The target is a DUF4435 domain-containing protein from the bacterium Sulfurovum; the DUF label marks a family named before its function was known. The chain shown may be one domain of a longer protein.

Target sequence: MSLRIFVEGNDDKNFIVSILNDLKSKQMIIVAENTNFNNYIEVMGSKKNLLDSAHDKYKKISSKINFEIKRSLFIFDCDFVKDDNDCNGMEKSKECFDTLIENLKWKIDIDVHIFNRNLDYFLIETIKDKECYEHFDNLVTCLEVESVKPNKKPIANLYRDLYPYPKFDFNHPHFDEFKTKLQNLFEETP

The binder is a nanobody, a single antibody domain that grips mainly through its three variable loops, the CDRs. Residues in both proteins are numbered straight along the chains shown, not by an antibody scheme.

Starting nanobody: QVQLQESGGGLVQAGDSLRLSCAASGRTSSIYAMGWFRQAPGKEREFVAASISKTYYADSVKGRFTISRNNAKNTVYLQMNSLKPEDTAVYYCVASNSYRKLYYSKPGEYNYWGQGTQVTVSS

The site on the target combines helices, strands and a few loop residues. Greasy side chains such as Phe97, Ile101, Ile108 and Val112 sit among many charged ones: acidic Asp98, Glu102, Asp109, Asp111 and Glu177, and basic Lys94 and Lys181. The starting nanobody covers it with CDR1 and, above all, CDR3. Nobody has made or tested any of these proteins; the structures and the effects on binding are all computed. Each variant below is compared with the parent sequence, meaning the best design up to that point.

The first variant carries two replacements, Tyr32Asn in CDR1 and Tyr99Asp in CDR3. In the parent sequence, Tyr32 lies against the target's Lys94, Val112 and Ile114, and its side chain hydrogen-bonds to the backbone of Ile114. Tyr99 nestles among Phe97, Ile101 and Val112 and hydrogen-bonds to Asp98. The predicted classification of this double mutant is affinity-reducing, by a large margin, so the parent sequence stays. The model no longer places either new residue with confidence. A likely reason is that both aromatic rings are gone and Asp99 brings negative charge near Asp98 and Asp111, but the two effects can't be separated.

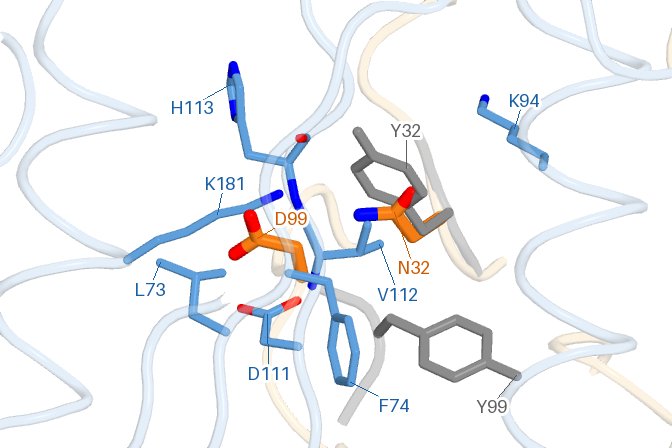
Tyr32Asn and Tyr99Asp laid onto the parent's pose, with the old side chains in gray, the new ones in orange and target residues including Lys94, Asp111 and Val112 in blue. Here and below, any dashes link polar atoms that lie close in one sampled model; the text counts only contacts that most of the models share.

Next comes Lys106Arg, in CDR3. Lys106 has no steady contact with the target. With arginine here, binding to the target rises, per the model, by a clear step, and Arg106 is carried forward. The new side chain only grazes Pro190. Elsewhere, the binder's Ser53 now rests on Glu102 and Tyr99 reaches Ile110. Both lysine and arginine are positively charged, and these small contact changes don't really explain the gain.

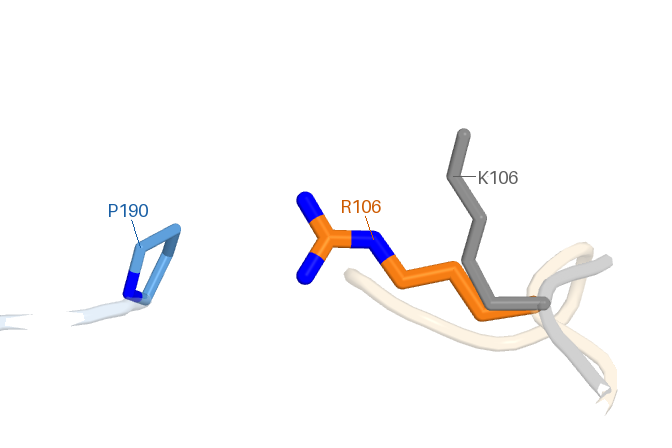
Lys106Arg beside the target's Pro190.

Asn97Leu changes the start of CDR3. Asn97 sits against the target's Glu177, hydrogen-bonds to it, and uses its own backbone to hydrogen-bond to Lys181. In this model, the replacement appears to leave the binder much worse at binding the target, and Asn97 is kept. Leu97 still touches Glu177 and keeps the backbone bond, but the hydrogen bond to Glu177 is gone. Ser53 also lets go of Glu102, and Tyr99 loses its packing on Asp111. The probable cause is that leucine's greasy side chain cannot hydrogen-bond to an acid.

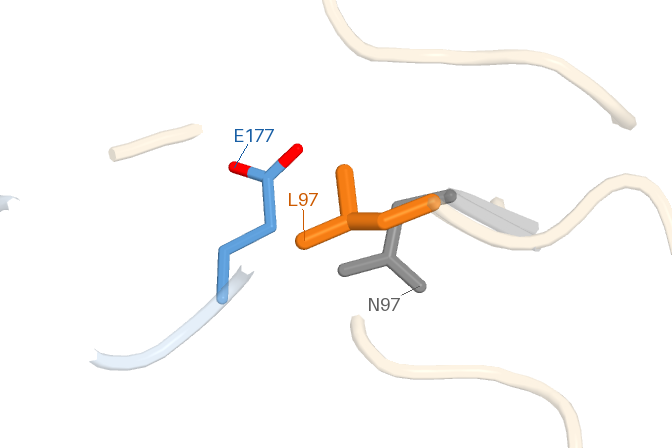
Asn97Leu beside the target's Glu177.

Arg100Asp reverses a charge in the middle of CDR3. Arg100 forms a salt bridge with the target's Asp109 and also lies along Asp111. The Arg100Asp variant shows greatly reduced predicted binding to the target, so the arginine remains. No reliable position emerges for Asp100. The inference is simple: a negative side chain now faces negative ones, and attraction turns into repulsion.

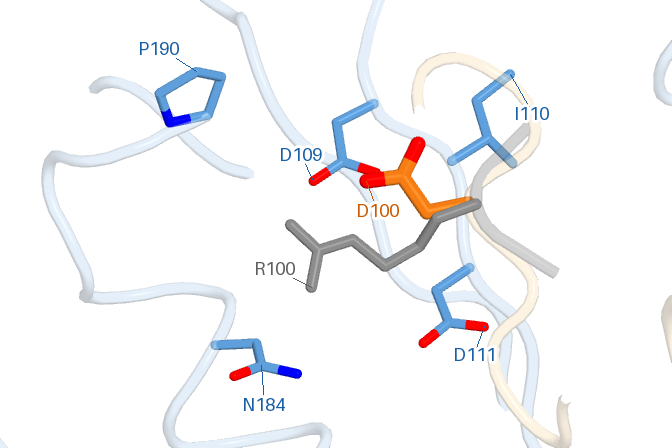
Arg100Asp laid onto the parent's pose, near the target's Asp109, Ile110 and Asp111.

Another variant pairs Ser53Gly in CDR2 with Arg106Pro in CDR3. Ser53 touches the target's Asp98 and Glu102 and hydrogen-bonds to Glu102, while Arg106 does little more than brush Pro190. Under this pair, the interface with the target is predicted to become far weaker, and neither replacement is kept. The model is unsure where both residues go. Glycine has no side chain to hydrogen-bond to Glu102, which may contribute, but nothing here divides the blame between the two changes.

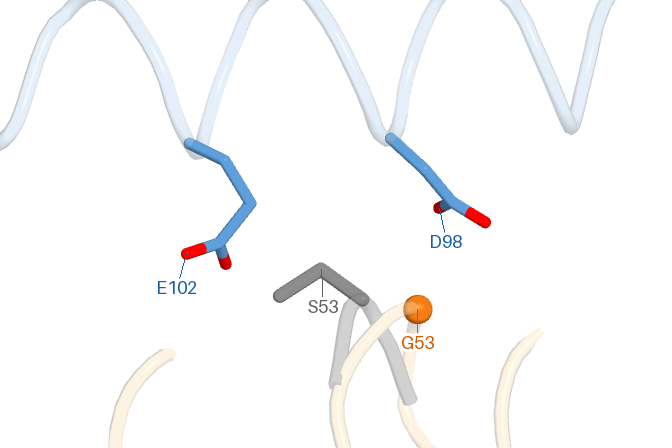
Ser53Gly laid onto the parent's pose, near the target's Asp98 and Glu102.

Lys101Pro, again in CDR3, removes a charged side chain that forms a salt bridge with the target's Glu102. The predicted verdict is an improved binder, by a clear step, and Pro101 joins the parent sequence. This is a surprise on paper: the salt bridge disappears, Pro101 merely grazes Ile110, and some contacts made by Ser53, Ser98 and Arg100 are lost too. The contacts do not explain the gain.

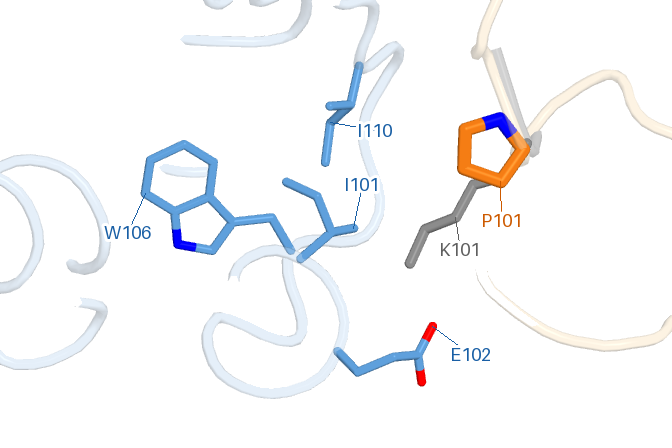
Lys101Pro near the target's Ile101, Glu102, Trp106 and Ile110.

One position along, Leu102Phe swaps a mid-sized greasy side chain for a larger aromatic one. Leu102 lies against the target's Ile108 and Asp109. The predicted classification is strongly affinity-reducing, and Leu102 stays. Phe102 has no dependable placement in the model. Both side chains are greasy, so size is the likelier problem: the bulkier ring may not fit the space leucine fills.

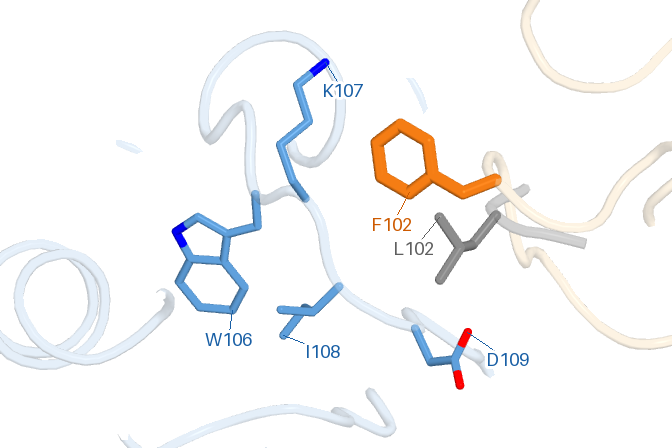
Leu102Phe near the target's Trp106, Lys107, Ile108 and Asp109.

Pro101Arg puts a positive charge back at position 101, where the parent's proline makes only slight contact with Ile110. Binding to the target drops, per the model, though not as severely as in the harshest cases, and Pro101 is retained. Arg101 does form a salt bridge with Glu102, packs on Ile101 and hydrogen-bonds to the backbone of Trp106. Meanwhile, Arg100 loses a backbone-to-backbone hydrogen bond with Ile110, and Tyr103 loses its packing on Asp109. The new charge pairing seems not to repay those losses.

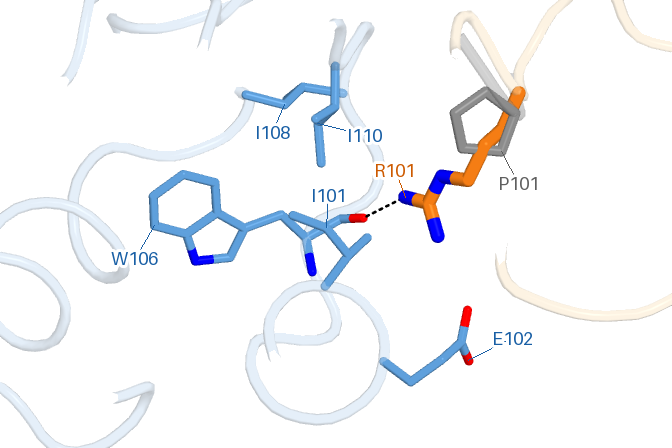
Pro101Arg near the target's Ile101, Glu102, Trp106, Ile108 and Ile110.

Leu102Asp returns to the leucine that covers the target's Ile108 and Asp109, this time with an acidic replacement. In this model, it appears to leave the binder much worse at binding the target, and the leucine stays again. The new side chain cannot be placed with confidence. Aspartate is a poor partner for greasy Ile108 and would probably be repelled by Asp109.

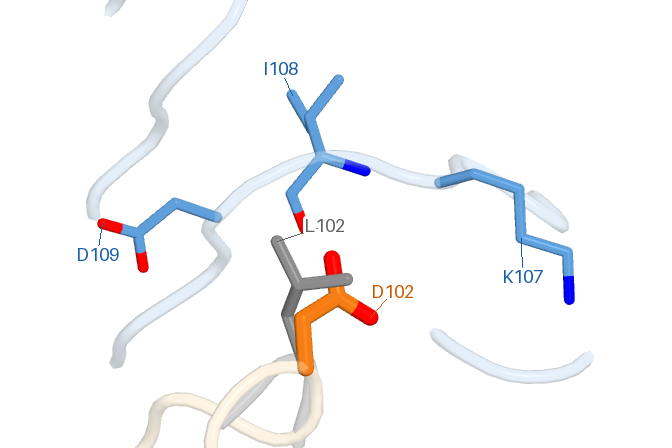
Leu102Asp laid onto the parent's pose, near the target's Lys107, Ile108 and Asp109.

Tyr103His affects a CDR3 tyrosine that rests on the target's Asp109 and Pro190. The variant shows greatly reduced predicted binding to the target, so Tyr103 is kept. His103 is left without a trustworthy position. Histidine is still aromatic, but its ring is smaller and more polar, and it probably covers this patch less well.

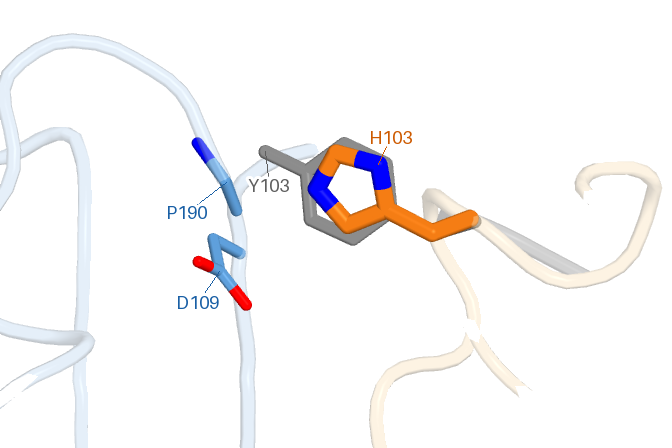
Tyr103His laid onto the parent's pose, near the target's Asp109 and Pro190.

Two CDR3 replacements arrive together in the next variant, Ser98Thr and Glu109Gln. The parent's Ser98 makes slight contact with the target's Asp111 and Lys181, and the binder's Glu109 just reaches Pro190. Under this pair, the interface with the target is predicted to become plainly stronger, and both Thr98 and Gln109 are carried forward. Thr98 now packs on Lys181, while Gln109 has no steady contact. Threonine's extra methyl group may help it cover Lys181, but the gain belongs to the pair, since neither change is seen alone.

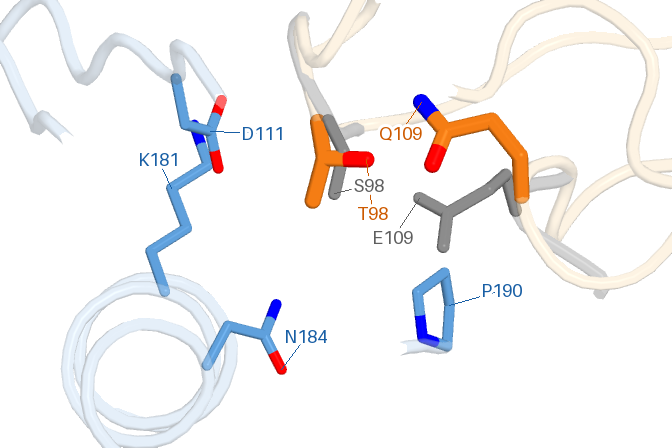
Ser98Thr and Glu109Gln near the target's Asp111, Lys181, Asn184 and Pro190.

Arg27Lys in CDR1 is combined with Tyr103Val in CDR3. Arg27 forms a salt bridge with the target's Glu177, and Tyr103 lies over Asp109, Thr189 and Pro190. The predicted verdict is a badly impaired binder, and the parent sequence is unchanged. Neither Lys27 nor Val103 holds a steady contact, and Arg100 loses its packing on Asn184. Valine is much smaller than tyrosine and not aromatic, which probably matters, but the share due to Lys27 is unknown.

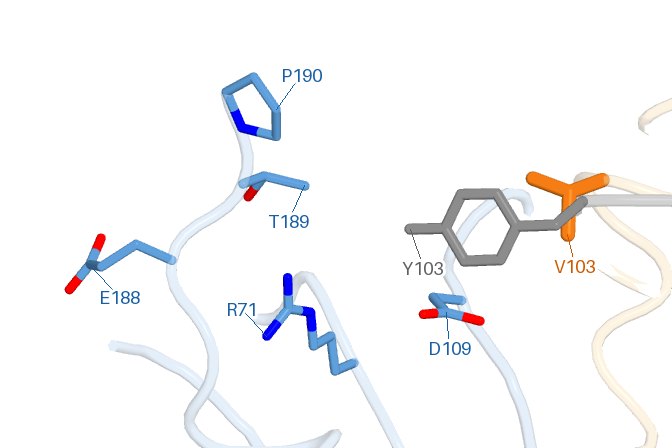
Tyr103Val near the target's Arg71, Asp109, Glu188, Thr189 and Pro190.

Ile31Arg places a charged side chain in CDR1. The only listed contact of Ile31 is a hydrogen bond from its backbone to the target's Lys94. The predicted classification is affinity-reducing, again by a large margin, and Ile31 stays. The whole pose shifts. Arg31 lies against Lys181, and a few CDR2 and CDR3 contacts appear, but Arg27 loses its salt bridge with Glu177, Ser29 its backbone bond to Lys94, and Tyr32 its packing on Lys94. Adding positive charge close to Lys94 and Lys181 is a likely cause.

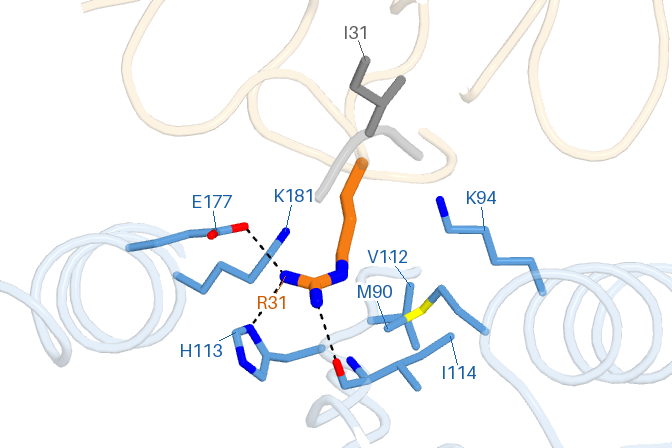
Ile31Arg near target residues including Lys94, Glu177 and Lys181.

Ser30Lys, next door, replaces a small side chain that lightly touches the target's Lys94 and Glu177. Binding to the target drops, per the model, by a moderate step, and Ser30 is kept. Lys30 does pack on Glu177, but the salt bridge from Arg27 to that same glutamate disappears. Perhaps the two positive side chains compete for one acid.

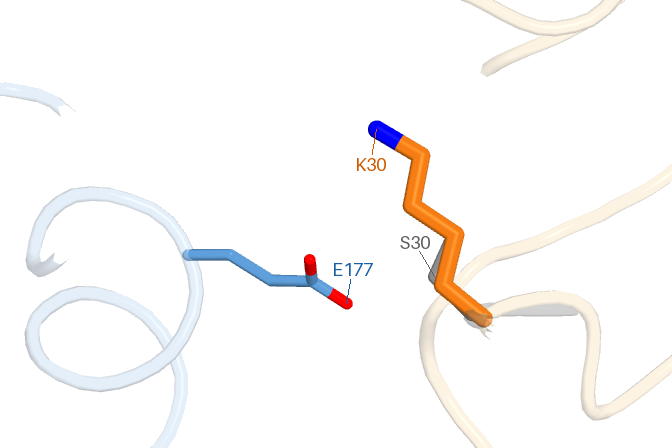
Ser30Lys beside the target's Glu177.

Ser29Ala trims a CDR1 side chain to a single methyl group. Ser29 packs on the target's Met90 and hydrogen-bonds to Lys94 through its backbone. In this model, the variant appears to be about as good at binding the target as its parent, so the serine simply stays. Ala29 keeps both contacts, which fits: the listed hydrogen bond never depended on the side chain.

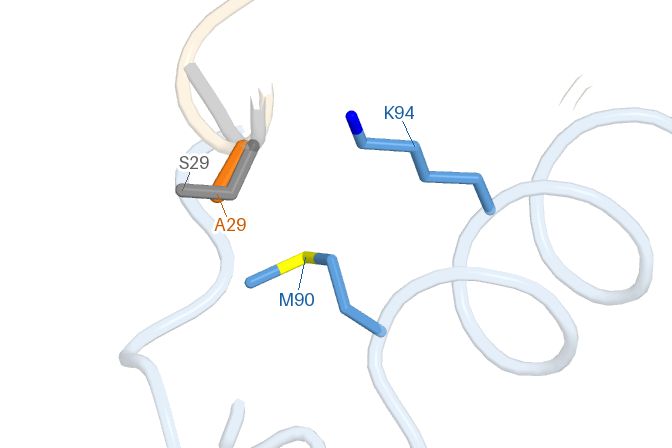
Ser29Ala near the target's Met90 and Lys94.

The best design therefore carries Ser98Thr, Lys101Pro, Lys106Arg and Glu109Gln, and its predicted binding is far better than that of the starting nanobody.

Final nanobody: QVQLQESGGGLVQAGDSLRLSCAASGRTSSIYAMGWFRQAPGKEREFVAASISKTYYADSVKGRFTISRNNAKNTVYLQMNSLKPEDTAVYYCVASNTYRPLYYSRPGQYNYWGQGTQVTVSS

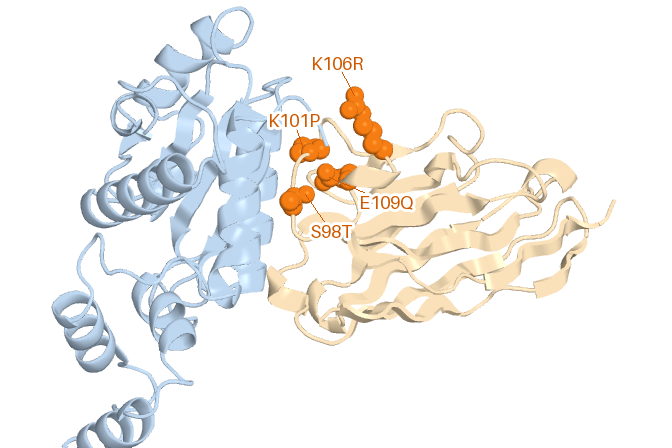
The whole final complex, with the target in pale blue, the binder in pale orange and the side chains that differ from the start as orange spheres.

What this target wants, according to the predictions, is a CDR3 that matches its mix of grease and charge. Position 100 favors a positive side chain facing Asp109, and an acid there is heavily penalized. Position 102 favors leucine over both a bulkier ring and an acid. Position 103 favors tyrosine: histidine fails alone, and valine fails alongside Arg27Lys. Position 97 favors a polar side chain that can hydrogen-bond to Glu177. Tyr99 and Tyr32 look like aromatic anchors, though they were only replaced together.

At position 101, proline is preferred to lysine or arginine, even though both can pair with Glu102, so a new salt bridge is no guarantee of a better binder. Arginine beats lysine at 106 for reasons the contacts leave open, and Thr98 with Gln109 is favored as a pair. In CDR1, Arg27 appears useful opposite Glu177, though its own replacement was never isolated. Extra positive charge at 30 or 31 is best avoided, while position 29 accepts serine or alanine equally. In short, the predictions favor keeping acids away from Asp109, keeping the tyrosines, and checking what a new contact costs its neighbors.